User: The target is nucleotide pyrophosphohydrolase from Candidatus Pacearchaeota archaeon.

Target sequence: MSLKDIQNETDEWVRGFTTSYWTPHEIAVRLAEETGEVAREVNHLYGPKKKKLEEPDNNLGNELADVLFTVVCMANREGIDLQKAWDEMMSKKHYGRDADRFEKRRD

Starting minibinder: SKEKALSYISESIHDAGFVSEEDANKFAELALRLVREGKSSQEAHEEIRRQLMKIAREKGAEEAADDALARIKWQLVNLVDANN

This is the structural model for those sequences.
């Protein structure tokens, strides 16, 4: 399943369940909230209170999925192709890191 | 698919409630024409916004038009991808 498939599935879900798209401000606030839930779950798993944390569950996975869903909502609302944005970011990391060393190797 | 993207564009514009189904279909056809002319999804969106907002202002439906325009952005990306 590609990032495009995830964007398509998310767009279909939102079309089926909301009467209007969230504003960018609302999506940004929800992203902060979902990120906080990830932090809360990390504290449950690895924090100083470690009583009864041995139960296997998918809570961290679910919270990470909620973060991803919210990012995808913003991307869809703004017409951002996440795969393209990812590829451009990764290209900058590779070429930016290597730019001082390898830009002279043009043969 | 191209057909799915066009259907979603037309449905989103029609569901805004101030444009007939026939006129919503014309906006989907405009999107396809712009993409076939080599416009980016952003350029196509800007032109559709310009024309749709003109109608919306005459009818006091700007908020509904803004929502419809937001709903079609991803499908315009899909339409460009399907045309390539």
């Amino acid at each position: 399943m590609s990032l495009k498939d995830i964007q398509n599935e998310t767009d279909e879900w939102v079309r089926g369940f909301t009467t209007s798209y969230w504003t960018p401000h609302e999506i940004a606030v929800r992203l902060a909230e979902e990120t906080g839930e990830v932090a809360r779950e990390v504290n449950h798993l690895y924090g100083p209170k470690k009583k009864k944390l041995e139960e296997p569950d998918n809570n961290l996975g679910n919270e990470l999925a909620d973060v991803l869903f919210t990012v995808v909502c913003m991307a869809n609302r703004e017409g951002i192709d996440l795969q393209k944005a990812w590829d451009e970011m990764m290209s900058k990391k590779h070429y930016g890191r290597d730019a001082d060393r390898f830009e002279k190797r043009r043969d | 698919s191209k057909e799915k993207a066009l259907s979603y564009i037309s449905e989103s514009i029609h569901d805004a409630g101030f444009v007939s189904e026939e006129d919503a279909n014309k906006f989907a056809e405009l999107a396809l024409r712009l993409v076939r002319e080599g416009k980016s999804s952003q350029e196509a969106h800007e032109e559709i916004r310009r024309q749709l907002m003109k109608i919306a202002r005459e009818k006091g439906a700007e908020e509904a038009a803004d929502d419809a325009l937001a709903r079609i952005k991803w499908q315009l990306v899909n339409l460009v991808d399907a045309n390539n």

Reply: The structures and binding changes for each mutant are computed predictions, not measurements.

User: Is binding gained or reduced with glutamine in place of the binder's Asp67?

Reply: Neither; predicted binding is about unchanged. On helix 4, glutamine keeps aspartate's hydrogen bond to the backbone of target Tyr21 but no longer rests against Ser20. That bond apparently needs no negative charge. The starting sequence remains the working design.

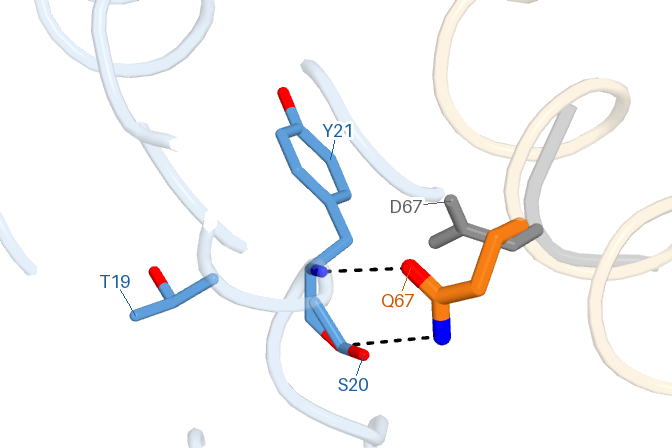
Glutamine in place of Asp67 near target Thr19, Ser20 and Tyr21, with the old side chain gray, the new one orange and target residues blue. Dashes in these pictures mark polar contacts in a single prediction; only those that persist from model to model count as bonds in the text.

User: Is the mutant with aspartate in place of Ser12 worse at binding than the working design?

Reply: No, it's predicted to be better. On helix 1, serine's hydrogen bond to target Arg15 becomes a salt bridge, and a negative charge probably suits that positive side chain better than a neutral group does. The swap is kept.

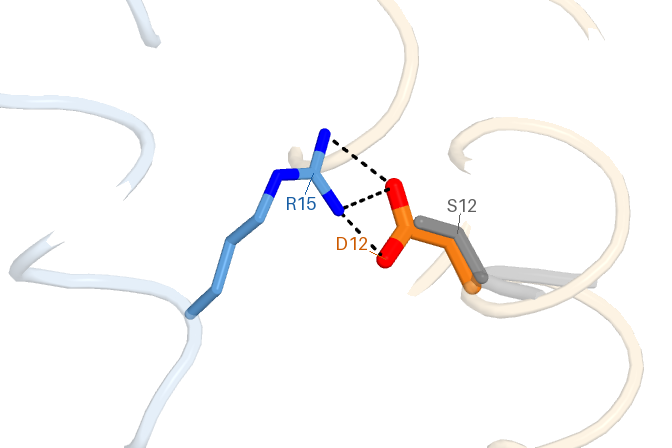
Aspartate in place of Ser12, beside target Arg15.

User: With serine in place of Lys73, does binding go down?

Reply: No, predicted binding goes up instead. This helix 4 position gives up packing and a salt bridge with target Glu78, while serine lies against Arg77 and hydrogen-bonds to its backbone. Binder Asp67 and Arg71 also shift contacts from target Tyr21 toward Ser20. A small polar side chain may let the helix settle more snugly. Ser73 is carried forward.

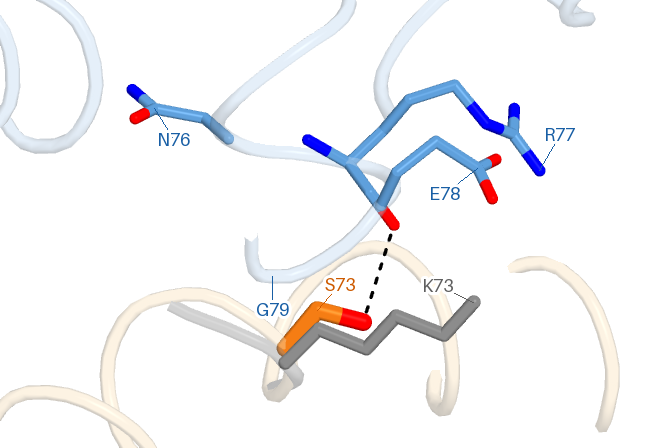
Serine in place of Lys73, with target Asn76, Arg77, Glu78 and Gly79.

User: If methionine goes in place of Arg71, is the complex more or less stable?

Reply: Much less stable, by prediction. Arginine, on helix 4, hydrogen-bonds to the backbone of target Phe17 and Thr19 and touches Ser20, though it lies near the like charge of Arg15. The mutant cannot be placed reliably on the target, so the loss of those bonds is only a possible cause. Arg71 stays.

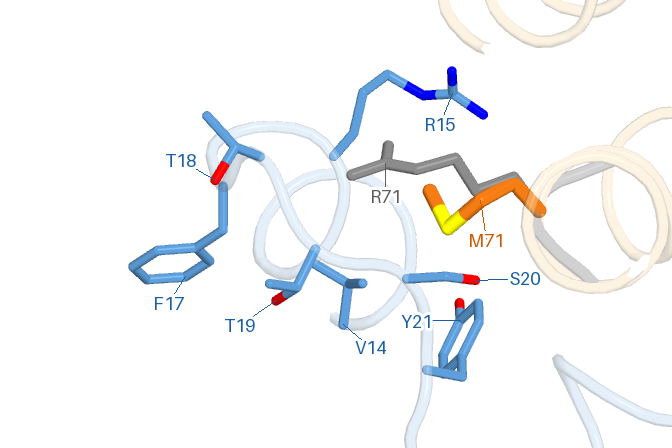
Methionine in place of Arg71, overlaid on the earlier pose near target Arg15, Phe17, Thr19 and Ser20.

User: Is binding gained or reduced with glutamine in place of Asp67 and methionine in place of Arg71 together?

Reply: Gained, according to the prediction. Gln67 keeps aspartate's packing and backbone hydrogen bond with target Ser20. Met71 nestles among target Val14, Arg15, Ser20 and Tyr21, makes a backbone hydrogen bond to Arg15, and removes a positive charge from beside it. Neither swap helps alone in the earlier mutants, so they seem to depend on each other. Both enter the working design.

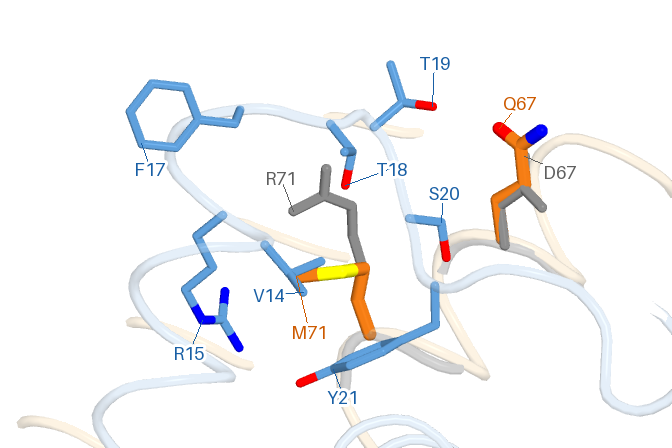
Glutamine in place of Asp67 and methionine in place of Arg71, with target Val14, Arg15, Ser20 and Tyr21.

User: Does the mutant with asparagine in place of Asp15 bind worse than the working design?

Reply: No, its computed binding is better. The swap removes a negative charge from helix 1, but neither residue has a lasting contact with the target, so the contacts don't explain the gain. Asn15 is kept.

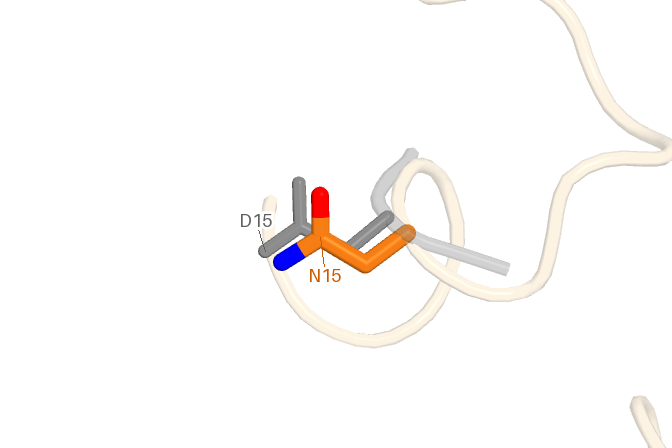
Asparagine in place of Asp15, with no target residue near enough to draw.

User: Does binding drop with glutamate in place of Ala70?

Reply: Yes, predicted binding drops sharply. Alanine, on helix 4, sits against target Arg77. Glutamate keeps that contact and adds a salt bridge, but two backbone hydrogen bonds disappear, from binder Gln67 to target Ser20 and from binder Trp74 to target Asn76. The larger side chain may disturb a close fit that matters more than the charge pair. Ala70 stays.

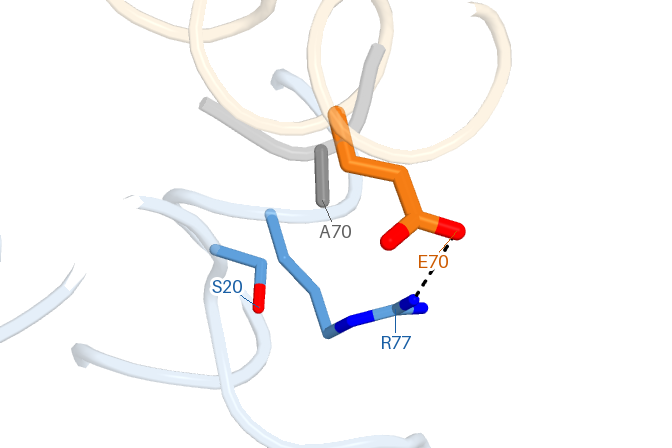
Glutamate in place of Ala70, with target Ser20 and Arg77.

User: Would methionine in place of Ala70 make the complex more or less stable?

Reply: Far less stable, as modelled. Methionine still leans on target Arg77, so the contacts alone show no cause. With both a charged and a nonpolar replacement faring badly, the likely problem is size. The working design keeps alanine.

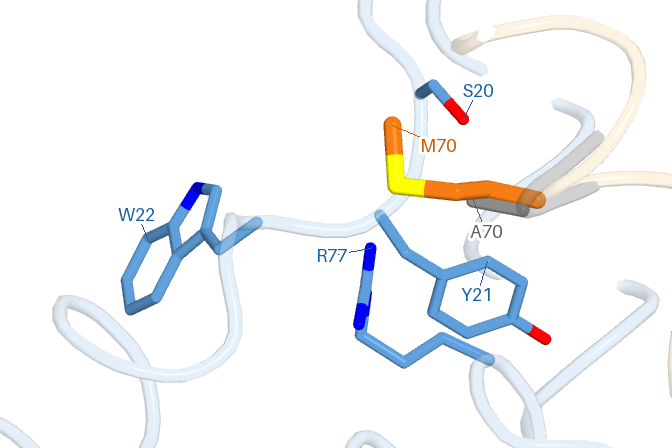
Methionine in place of Ala70, among target Ser20, Tyr21, Trp22 and Arg77.

User: Is binding gained or reduced with glycine in place of Ser41?

Reply: Neither; it's expected to stay about the same. Serine, on helix 3, only grazes target Gly79, and glycine makes no consistent contact, so there seems little to lose. The swap is not adopted.

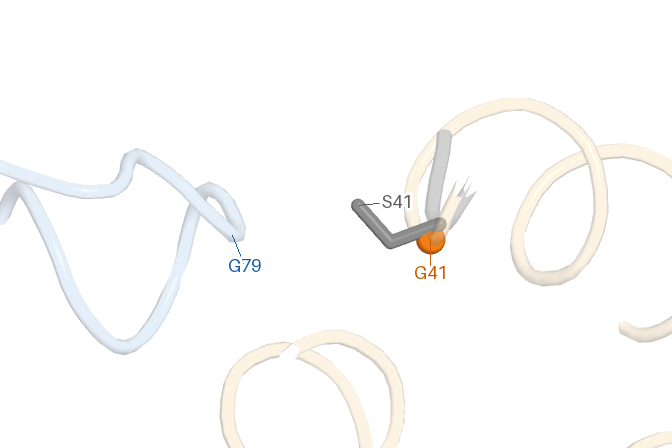
Glycine in place of Ser41, near target Gly79.

User: Is the mutant with tryptophan in place of Ser73 and leucine in place of Trp74 worse at binding than the working design?

Reply: Yes, it's predicted to be far worse. Trp73 lies across target Gly79, Ile80 and Asp81 but lacks serine's hydrogen bond to the Arg77 backbone. Leu74 touches target Gln7, Asn8 and Asp11 but lacks tryptophan's hydrogen bonds to Asn8 and the Asn76 backbone. Neighbouring binder residues lose contacts too. Nonpolar packing may be a poor substitute for those bonds, though neither swap can be blamed separately. Both are dropped.

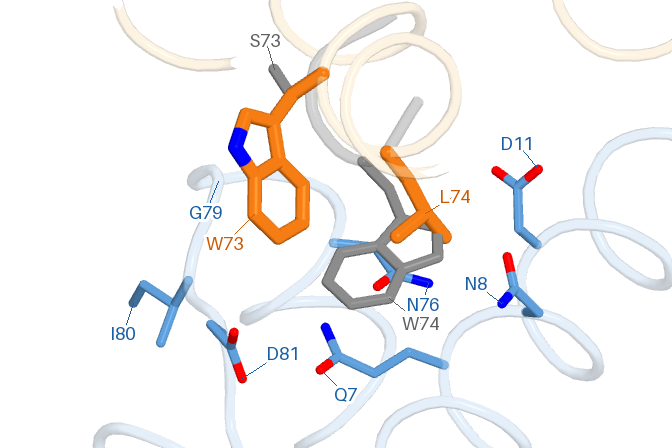
Tryptophan in place of Ser73 and leucine in place of Trp74, with target Gln7, Asn8, Asp11, Asn76 and Gly79 through Asp81.

User: With glycine in place of the binder's Val77, does binding go down?

Reply: Yes, computed binding falls steeply. Valine's packing against target Gly79 is gone, along with binder Ser73's packing against target Arg77 and binder Trp74's backbone bond to target Asn76. Glycine probably leaves a gap and may also loosen helix 4. Valine stays.

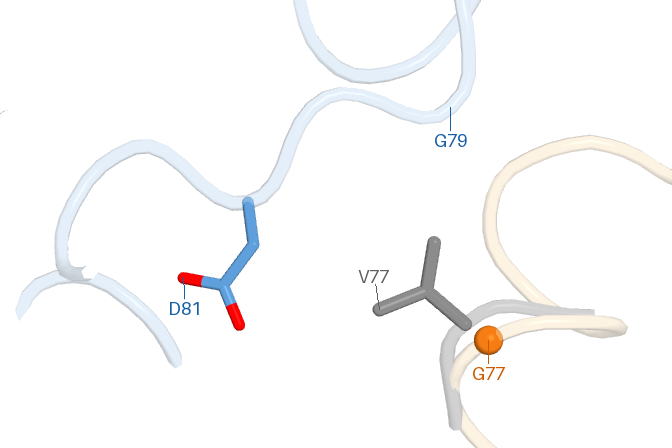
Glycine in place of Val77, near target Gly79 and Asp81.

User: If glutamine goes in place of Asp12, is the complex more or less stable?

Reply: Much less stable in the prediction. Aspartate forms a salt bridge with target Arg15, which neutral glutamine cannot do. No dependable bound arrangement emerges for the mutant, but aspartate's advantage over both serine and glutamine suggests that the charge matters. Asp12 is retained.

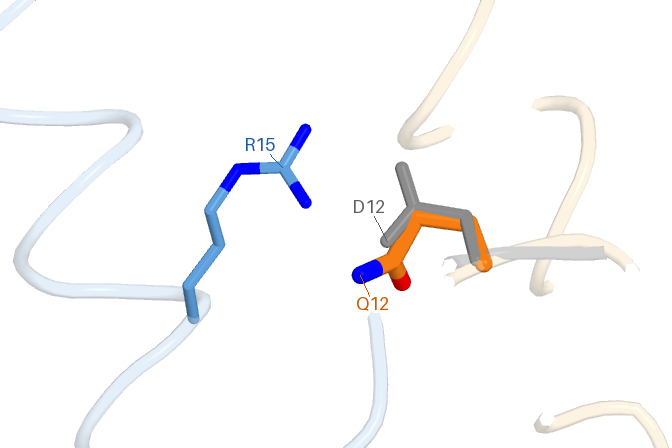
Glutamine in place of Asp12, overlaid on the earlier pose beside target Arg15.

User: Is binding gained or reduced with glutamate in place of Gln67?

Reply: Neither; modelled binding is comparable. Glutamate keeps the same packing and backbone hydrogen bond with target Ser20. Alongside Met71, both of these residues appear to suit better than the shorter aspartate, which points to length more than charge. The working design keeps Gln67.

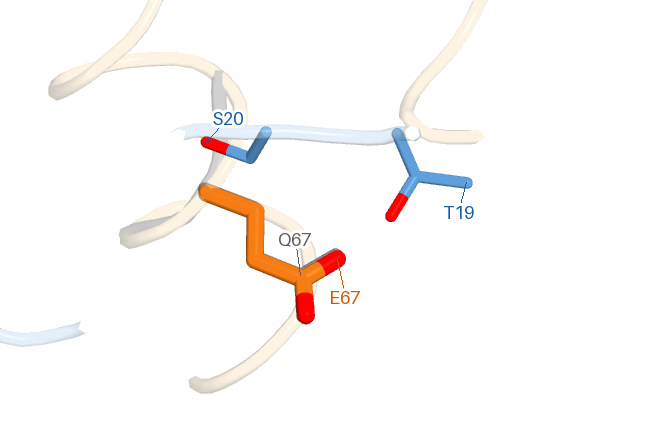
Glutamate in place of Gln67, with target Thr19 and Ser20.

User: Is the mutant with tyrosine in place of Gln67 worse at binding than the working design?

Reply: Yes, far worse by prediction. Glutamine fits against target Ser20, whereas the mutant's position on the target is too uncertain to assign contacts. A bulky ring may not fit beside this target loop. The swap is dropped.

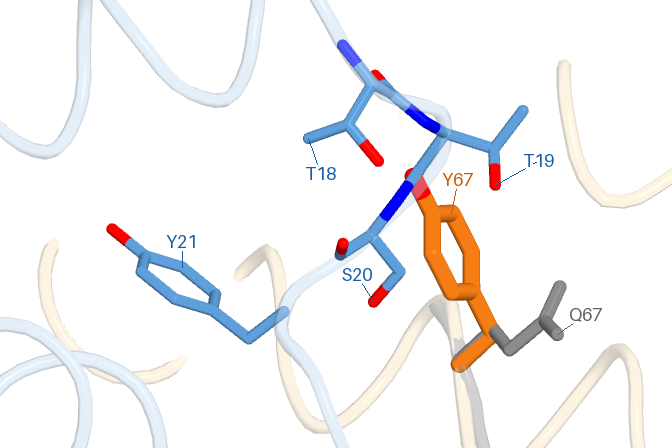
Tyrosine in place of Gln67, overlaid on the earlier pose beside target Thr18 through Tyr21.

User: Does binding go down with tryptophan in place of Tyr8 and asparagine in place of Val77?

Reply: Yes, predicted binding goes down a long way. On helix 1, tryptophan still rests against target Glu12 and Arg15 but loses tyrosine's hydrogen bond to Glu12. Asparagine trades valine's packing against target Gly79 for a hydrogen bond to its backbone. Either change, or both, could be responsible, and neither is kept.

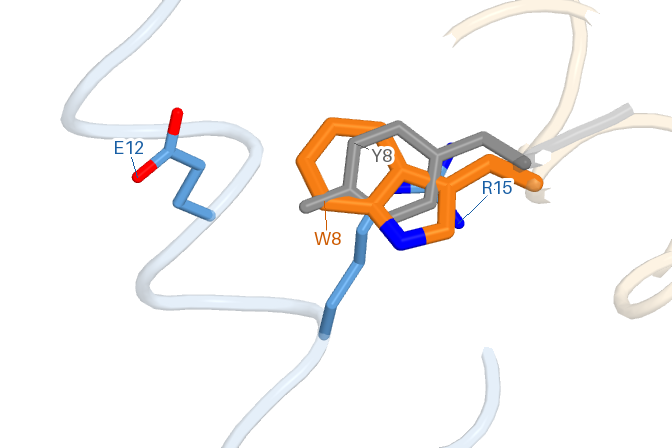
Tryptophan in place of Tyr8, with target Glu12 and Arg15.

User: Would arginine in place of Met71 make the complex more or less stable?

Reply: Far less stable, as computed. Arginine hydrogen-bonds to the backbone of target Phe17 and touches Ser20, but gives up methionine's contacts with Val14, Arg15 and Tyr21. With Gln67 present, this patch seems to prefer a flexible nonpolar side chain, although the preference is reversed with Asp67. Met71 stays.

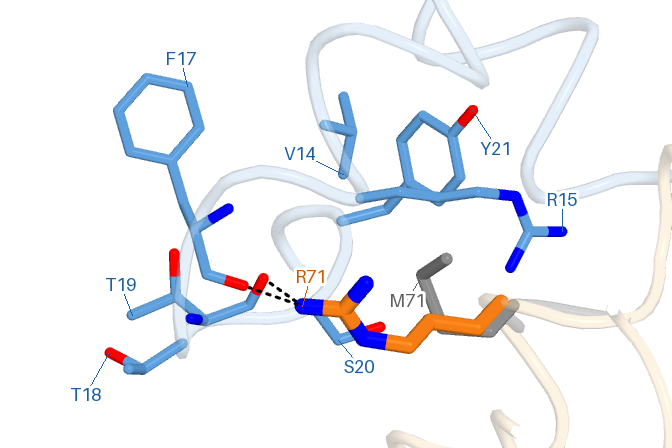
Arginine in place of Met71, with target Val14, Arg15, Phe17, Ser20 and Tyr21.

User: Is binding gained or reduced with tyrosine in place of Ser73?

Reply: Greatly reduced, in the prediction. Tyrosine touches target Gly79 instead of bonding to the Arg77 backbone, and binder Trp74 loses its backbone bond to target Asn76. A large residue here probably holds the helix off the target's main chain. Serine stays.

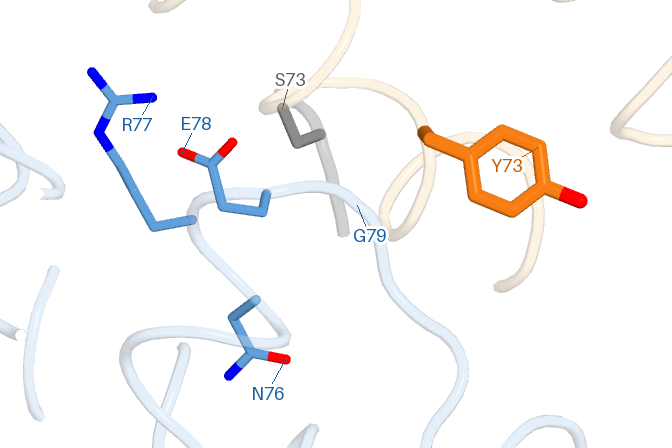
Tyrosine in place of Ser73, with target Asn76 through Gly79.

User: Which design comes out best overall?

Reply: The working design carrying Asp12, Asn15, Gln67, Met71 and Ser73. It is predicted to bind far better than the start, and its interface is modelled with confidence.

Final sequence: SKEKALSYISEDIHNAGFVSEEDANKFAELALRLVREGKSSQEAHEEIRRQLMKIAREKGAEEAADQALAMISWQLVNLVDANN

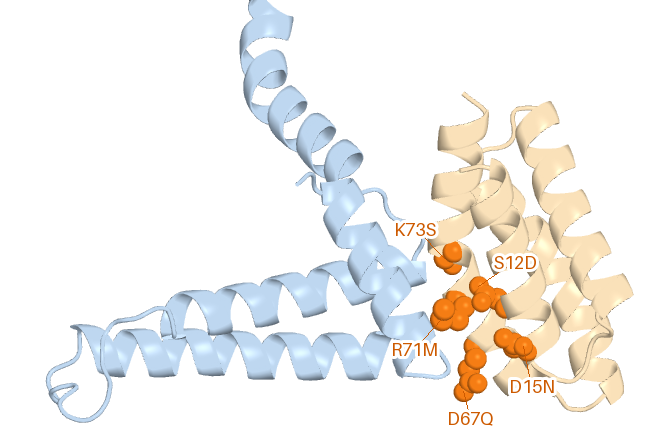
The whole final complex, with the target pale blue, the binder pale orange and side chains that differ from the start as orange spheres.

User: What does this target want from a binder?

Reply: The predictions favor an interface carried by binder helices 1 and 4. On helix 1, they favor a negative charge at position 12, facing target Arg15. Nearby, binder Lys4 and Tyr8 bond to target Glu12, though neither is tested alone. Asn15 is also preferred, for no reason visible in the contacts.

On helix 4, they favor small residues against target Arg77: alanine at 70, and serine at 73 to reach the backbone. Nonpolar methionine at 71 suits the patch formed by target Val14, Arg15, Ser20 and Tyr21 when position 67 holds glutamine or glutamate. Valine at 77 covers target Gly79. Binder Trp74 spans target Gln7, Asn8, Asp11 and Asn76, while binder Gln75, Asn78 and Asp81 add polar contacts, but no mutant isolates these four.

The predictions argue against larger side chains at 70 or 73, even ones offering a salt bridge, and against tyrosine at 67, glycine at 77 or a neutral residue at 12. They also disfavor pairing Asp67 with Met71, or Gln67 with Arg71 in the final design, so those two positions are best chosen together.